# Reading a minibinder interface on Archease

A phenylalanine on a helix of Archease, from an Actinomycetes bacterium, offers an aromatic surface amid acidic side chains. This site was the target of an 88-residue minibinder.

Target sequence: MYRWVEHTGELELEITAPTEKAVFEDGFKAMTEVLVCDSTAPLERREVTLTAADRPALLADWLAELAFLAESDGLAPVNLESLELEGTTLRAAFEGRICEPAQLVKGVTYHRLALEPAEGGFRATVVLDV

Starting binder: SEEKKFLLEILDEFMEELEQNKDSMDKEELEEFVEELIEELEEHEDNDEEVENYIRYLRRVIERSESKEQIIKRFLRISRRLRRYLQQ

Structure prediction before any mutation:
């Protein structure tokens, strides 16, 4: 599960999930709520492979990639097909629409970035600059 | 402002140069071209958050694009947005 905490110029994403994989999956779902457009454009498939220094940085980079694709390609993410974590490498396939989301994300910050064990699973926080 | 006008002149020069030369540049030359713009903007911008965000996206264009066609498309798209901002 996840929730948004709004601050001036920032959105904080808070995630609680049973596994680290589920944290990354919920991160995608949360971004689909931000990067929204009302469109009938066909779905387009994307594959990404990302590598980072550690798992918290990988999570930040995952969300930053979605923000980047929206800004650079006009891609609104819609469906996650697959996501695999191996060490600090993420491989994902997903679908989106080229439809120019109205709300864009300027970046993902490292402020309060966390991904750590918690009761019953994992807890994460990621701050978005909007 | 005078700073925005100056940055706009820099951006317009790079966009025009790309349009004139893109067919003759390979991927590495395009990456260097984008890096030159990053360096120029970093030298002259003064804590403008919109310009700083644009610079971050330019770096990701270099890092994540798989072809020269992707670099050109992405560069022009994000640059048109910055141009509109600088023209205000």
């Amino acid at each position: 599960m996840y929730r948004w905490v709004e601050h001036t110029g920032e959105l904080e994403l808070e995630i609680t999930a049973p596994t680290e994989k589920a944290v990354f999956e919920d991160g995608f779902k949360a971004m689909t709520e931000v990067l929204v457009c009302d469109s009938t454009a066909p779905l387009e498939r994307r594959e990404v492979t990302l590598t980072a220094a550690d798992r918290p940085a990988l999570l930040a980079d995952w969300l930053a990639e979605l923000a980047f694709l929206a800004e650079s390609d006009g891609l609104a993410p819609v469906n996650l097909e697959s996501l695999e974590l191996e060490g600090t490498t993420l491989r994902a396939a997903f679908e989106g629409r080229i439809c120019e989301p109205a709300q864009l994300v300027k970046g993902v910050t490292y402020h309060r970035l966390a991904l750590e064990p918690a009761e019953g699973g994992f807890r994460a926080t990621v701050v978005l600059d909007v | 402002s005078e700073e925005k006008k100056f940055l706009l002149e820099i951006l317009d020069e790079f966009m025009e140069e790309l349009e004139q030369n893109k067919d003759s540049m390979d991927k590495e030359e395009l990456e260097e071209f984008v890096e030159e713009l990053i360096e120029e903007l970093e030298e002259h911008e003064d804590n403008d958050e919109e310009v700083e965000n644009y610079i971050r996206y330019l770096r990701r264009v270099i890092e994540r694009s798989e072809s020269k066609e992707q670099i050109i498309k992405r560069f022009l798209r994000i640059s048109r947005r910055l141009r509109r901002y600088l023209q205000q």

Both the complexes and the binding outcomes described here were computed, with nothing measured. Binder helices 3 and 4 faced that phenylalanine, target Phe68, and its neighbors. Each step edited the baseline, the best design up to that point.

## The acidic rim

Step 1 was Arg64Pro/Arg77Lys. On binder helix 3, Arg64 had touched target Phe68 and formed a salt bridge with Glu65. On helix 4, Arg77 had hydrogen-bonded to the target backbone at Glu71 and Ser72 and paired with Glu100. The variant was a far poorer predicted binder, with no reliable placement. Proline disrupts helices and was the likelier culprit, though neither edit was isolated.

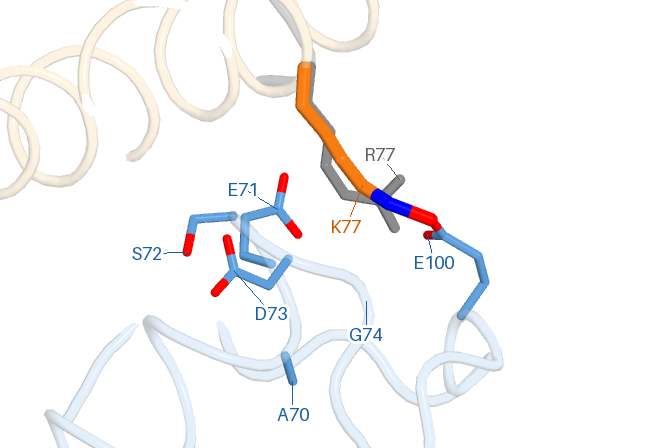
Arg77Lys near target Glu71, Ser72 and Glu100, with the old side chain gray, the new one orange and target residues blue. In every panel, a dashed line is a polar contact in that particular model; the text counts only contacts that most of the models share.

Step 2, Arg77His/Ile78Asn, changed the same arginine and its neighbor, which had rested against target Glu71 and Ser72. A far poorer predicted binder resulted, and its position was uncertain. Lost charge, lost nonpolar packing or both could have been responsible.

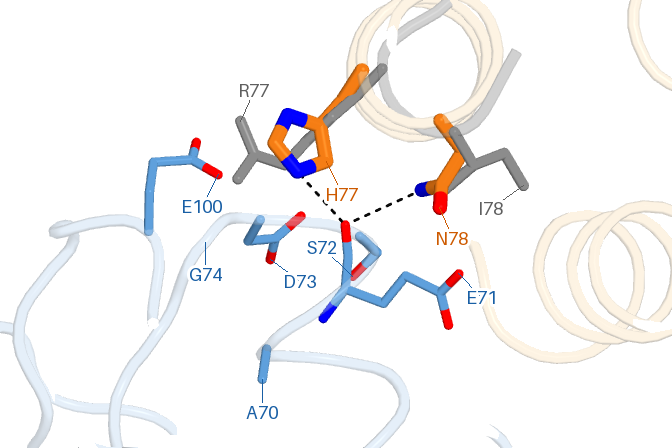
Arg77His/Ile78Asn beside target Glu71, Ser72, Asp73 and Glu100.

Step 3 tried Arg60Tyr on helix 3, where the arginine had bridged target Asp61 and Glu65 while lying against Ala64 and Phe68. This made a far poorer predicted binder, without a dependable pose. Tyrosine offers packing but no positive charge, which probably mattered beside these carboxylates.

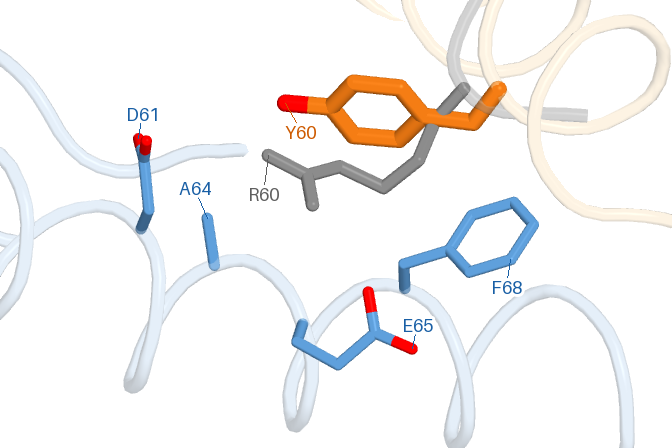
Arg60Tyr with target Asp61, Ala64, Glu65 and Phe68.

## Around the target's aromatic ring

Step 4 combined Glu50Gln/Tyr57Phe on helix 3. Glu50 had paired with target Lys106, while Tyr57 had contacted Phe68 and Glu71 and hydrogen-bonded to the Val105 backbone. The variant was about as good a predicted binder as the baseline, which stayed. Gln50 only grazed Lys106, and Phe57 lay against target Ala67, Phe68, Glu71 and Lys106. Either the lost polar contacts mattered little or new packing offset them.

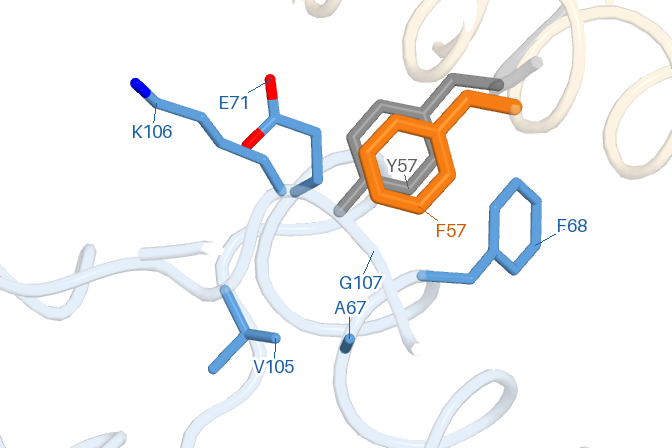
Tyr57Phe among target Ala67, Phe68, Glu71, Val105 and Lys106.

In step 5, Arg60Val replaced the arginine spanning target Asp61 and Glu65. The outcome was a far poorer predicted binder that could not be placed with confidence. A small neutral residue had fared like a large one, pointing to a need for charge and reach.

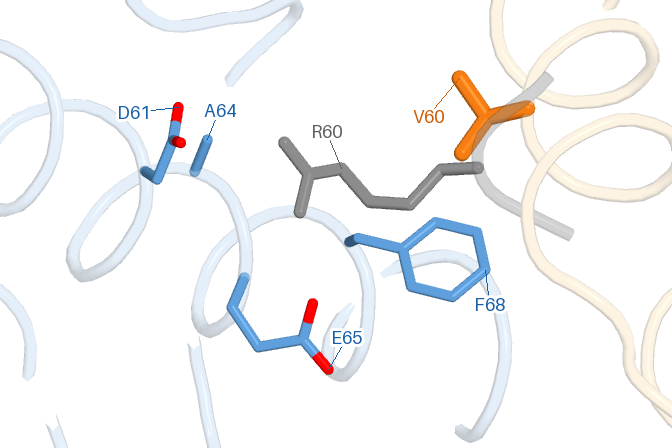
Arg60Val facing target Asp61, Glu65 and Phe68.

Step 6 was Arg64Tyr/Arg74Asn. Both binder arginines had touched target Phe68, with Arg64 pairing with Glu65 and Arg74, on helix 4, with Asp73. This variant was a far poorer predicted binder, and its pose was unresolved. Removing charges on both sides of the ring plausibly caused the drop.

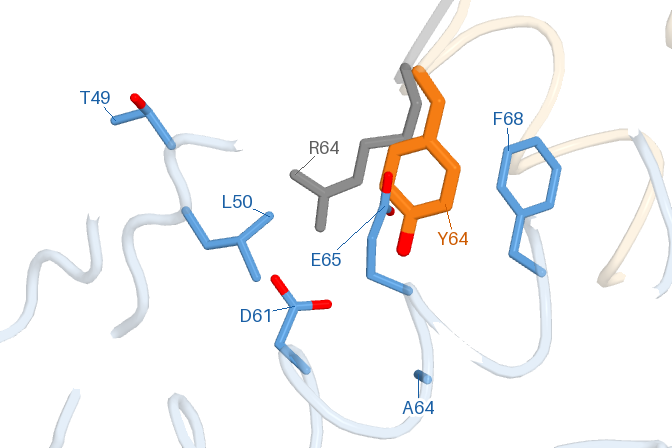
Arg64Tyr near target Leu50, Glu65 and Phe68, with the variant laid onto the earlier design's pose.

Step 7, Ile78Tyr, altered the binder residue resting on target Glu71 and Ser72. It yielded a far poorer predicted binder with no trustworthy arrangement. The ring may have been too bulky for that space.

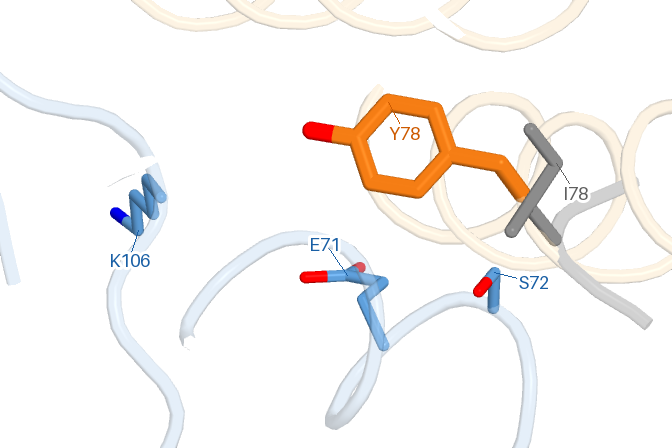
Ile78Tyr beside target Glu71, Ser72 and Lys106.

Step 8 made Arg64Tyr alone, at the residue that had met target Glu65 and Phe68. The design was a poorer predicted binder. Tyr64 lay against target Leu50 instead, and binder Arg60 gained a hydrogen bond to the Asp61 backbone, but these apparently did not repay the lost salt bridge. Binder Glu50 also came near the like-charged target Asp129. The larger drop in step 6 suggested that Arg74Asn had added its own cost there.

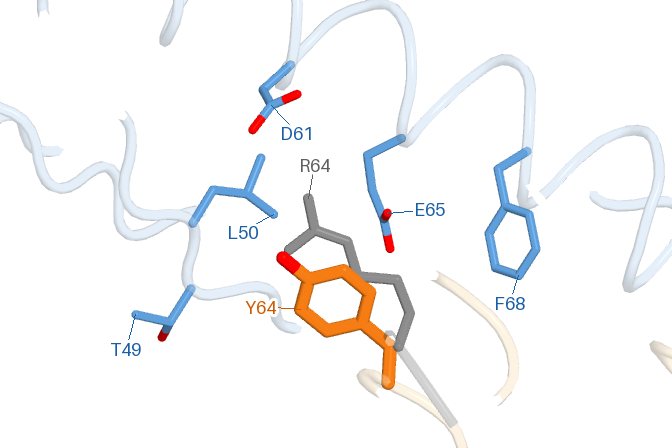
Arg64Tyr with target Thr49, Leu50, Glu65 and Phe68.

Step 9, Arg64Met/Arg74Val, revisited the binder arginines paired with target Glu65 and Asp73. Again the result was a far poorer predicted binder, with no settled pose. Nonpolar side chains seemed unable to stand in for this pair of charges.

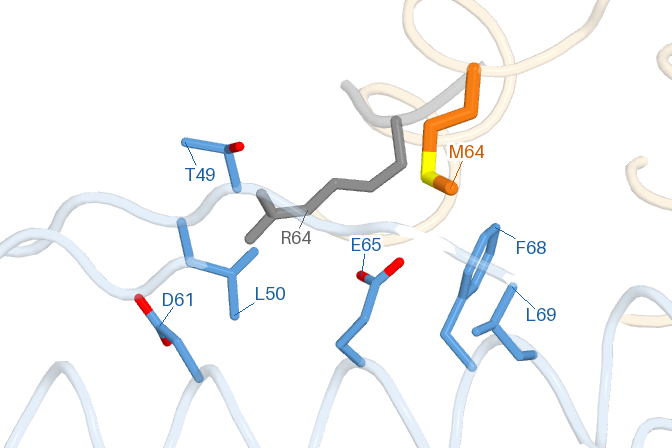
Arg64Met near target Leu50, Glu65, Phe68 and Leu69.

## Helix 4 and the neighboring arginines

In step 10, Ile78Leu moved the branch point of the side chain touching target Glu71 and Ser72. This produced a better predicted binder, which became the baseline. Leu78 touched the same residues, and binder Arg64 lost its packing against Glu65, so the contacts did not explain the gain. Leucine's greater preference for helices may have helped.

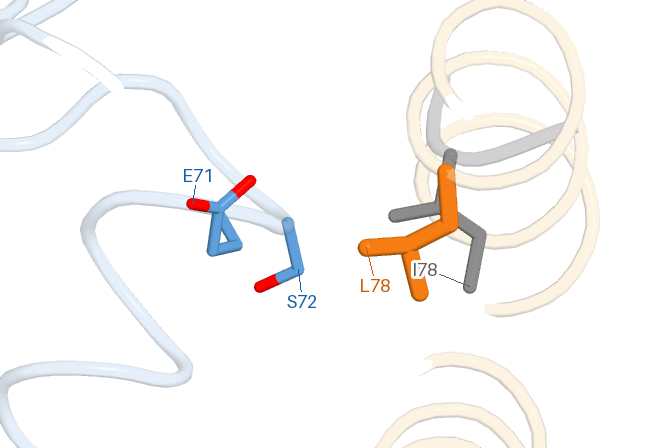
Ile78Leu against target Glu71 and Ser72.

Step 11 applied Arg60Tyr/Arg77Lys to the Leu78 baseline. Arg60 had bridged target Asp61 and Glu65, and Arg77 had contacted Ser72, Asp73 and Glu100. The pair gave a poorer predicted binder. Lys77 kept the Glu100 salt bridge, whereas Tyr60 retained only Phe68. Binder Arg64 also lost a hydrogen bond that it made to the target Thr49 backbone in this baseline. Given step 3, Arg60Tyr was the likelier cause.

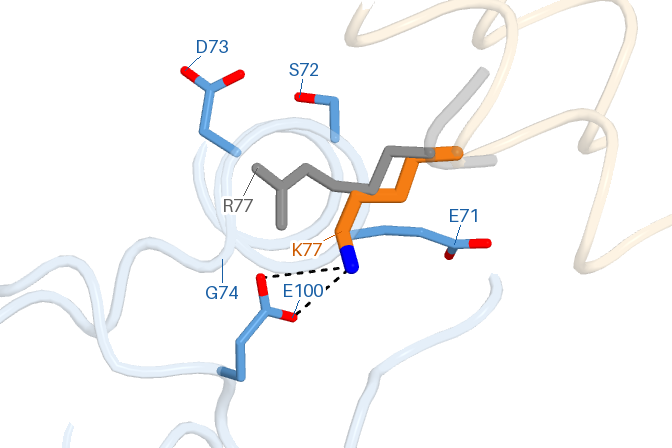
Arg77Lys with target Glu71, Ser72, Asp73 and Glu100.

Step 12 tried Leu78Phe where leucine had met target Glu71 and Ser72. It was a poorer predicted binder. Phe78 additionally reached target Phe68, while binder Arg64 traded its Thr49 hydrogen bond for a salt bridge with Asp61. Together with step 7, this suggested that a ring fitted position 78 badly, even when it added contact.

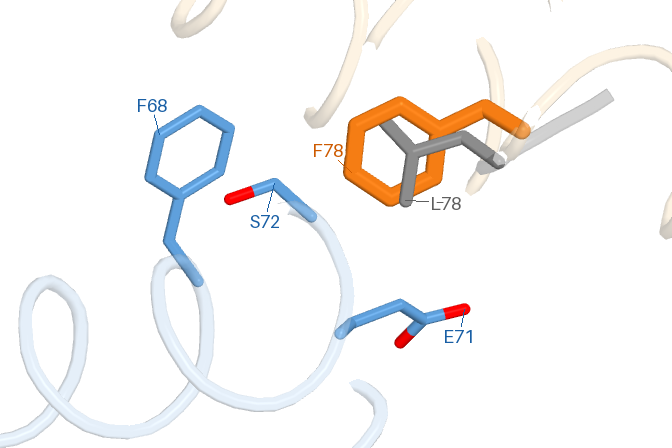
Leu78Phe beside target Phe68, Glu71 and Ser72.

Step 13 was Arg60Lys/Arg74Ile. Arg60 had paired with target Asp61 and Glu65, and Arg74 had touched Phe68 and Ser72 while pairing with Asp73. A far poorer predicted binder emerged, its placement unclear. Lysine preserved the charge at 60, so the cause could have been arginine's broader hydrogen-bonding head there, the charge removed at 74, or both.

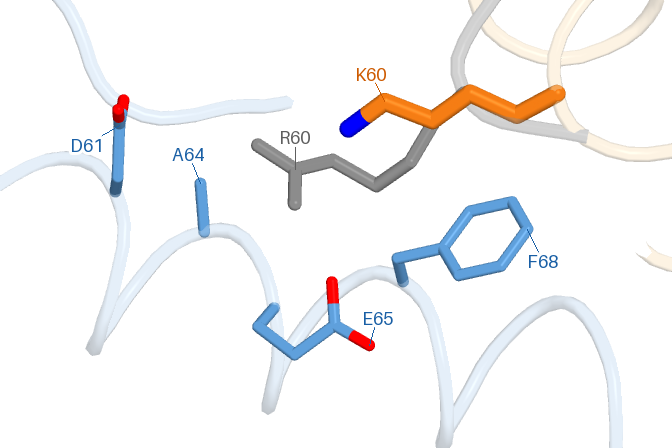
Arg60Lys facing target Asp61, Ala64, Glu65 and Phe68.

Step 14, Arg64Gly/Arg74Gln, again changed the binder's partners for target Glu65 and Asp73. The variant was a far poorer predicted binder and lacked a credible pose. Both charges were gone, and glycine may also have loosened helix 3.

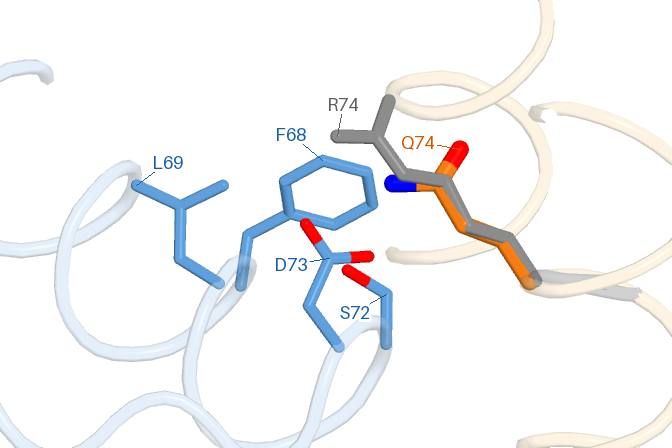
Arg74Gln near target Phe68, Ser72 and Asp73, with the variant laid onto the earlier design's pose.

## Helix 3 and the target's strand edge

Step 15 made Tyr57Trp. In this baseline, the tyrosine had contacted target Phe68, Glu71 and Lys106 and hydrogen-bonded to the backbone of Val105 and Lys106. The edit gave a better predicted binder and was carried forward. Trp57 gave up those hydrogen bonds but extended its packing to target Ala67 and Gly107. The larger ring probably covered more of the surface between helix and strand, and as in step 4, the hydroxyl seemed dispensable.

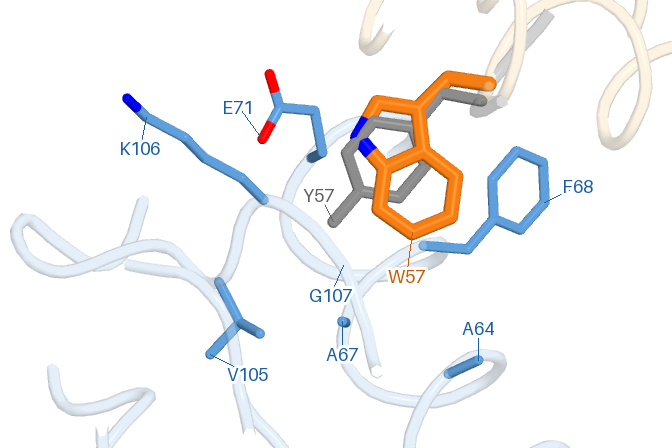
Tyr57Trp among target Ala67, Phe68, Glu71, Lys106 and Gly107.

Step 16 combined Glu49Asp/Arg77Lys. Binder Glu49 had sat close to the like-charged target Asp129, while Arg77 had paired with Glu100 and hydrogen-bonded to the Glu71 backbone. This was a better predicted binder, and both edits entered the baseline. Asp49 made no persistent target contact, and Lys77 kept the salt bridge while lying along Glu71, Ser72 and Asp73. Binder Asn53 gained a hydrogen bond to the Lys106 backbone, and Trp57 reached Ala64. Reduced repulsion was a plausible reason, but neither edit could be credited alone.

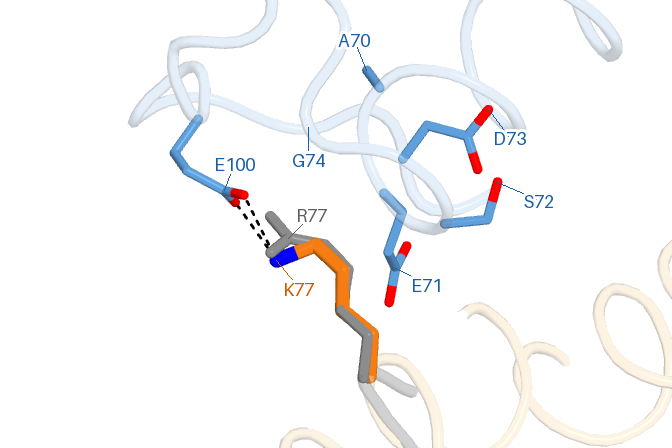
Arg77Lys alongside target Glu71, Ser72, Asp73 and Glu100.

Step 17, Val61Trp, enlarged a binder residue that had touched only target Phe68. The result was a far poorer predicted binder whose pose was in doubt. Tryptophan probably crowded a ring already surrounded by binder side chains.

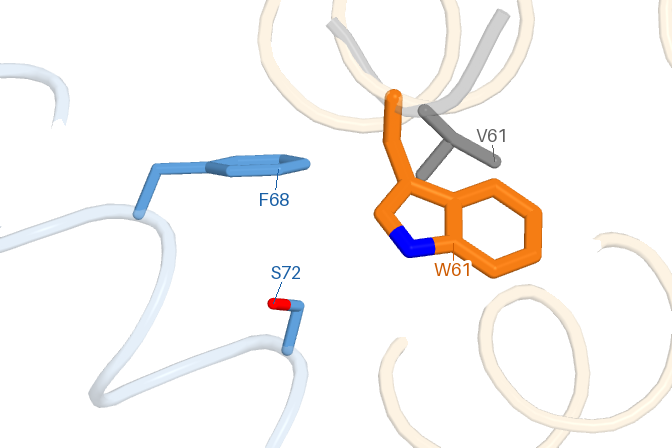
Val61Trp next to target Phe68 and Ser72.

## The whole interface

The best design came from step 16 and carried Glu49Asp/Tyr57Trp/Arg77Lys/Ile78Leu. It was a far better predicted binder than the start, with a confidently modeled interface.

Final binder: SEEKKFLLEILDEFMEELEQNKDSMDKEELEEFVEELIEELEEHEDNDDEVENYIRWLRRVIERSESKEQIIKRFLKLSRRLRRYLQQ

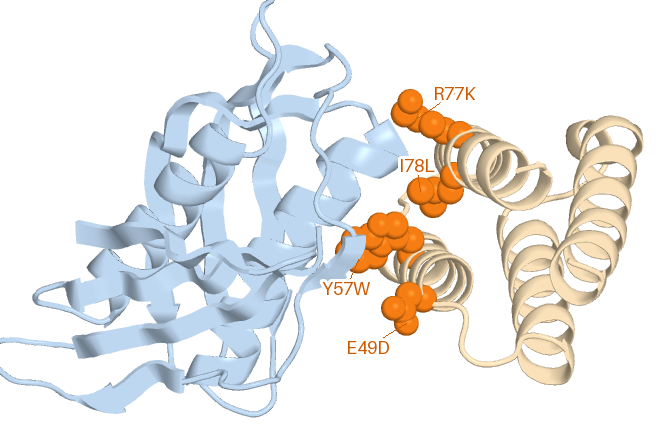
The final complex, with the target pale blue, the binder pale orange and side chains that differ from the start as orange spheres.

The predictions favor close nonpolar packing ringed by positive charge. In the binder, that means a large tryptophan at 57 between target Phe68 and Gly107, a small valine at 61 against Phe68, and leucine at 78 against Glu71 and Ser72.

Around these, the predictions favor binder Arg60 for target Asp61 and Glu65, Arg64 for Glu65, and Arg74 for Asp73, although position 74 was never edited alone. Lysine appears to suffice at 77 for target Glu100, and binder Arg81 pairs with Glu71 but went untested. The modeled outcomes argue against neutralizing arginines 60, 64 and 74, placing rings at 61 or 78 and, more tentatively, putting proline or glycine in helix 3 or a long acidic side chain near target Asp129.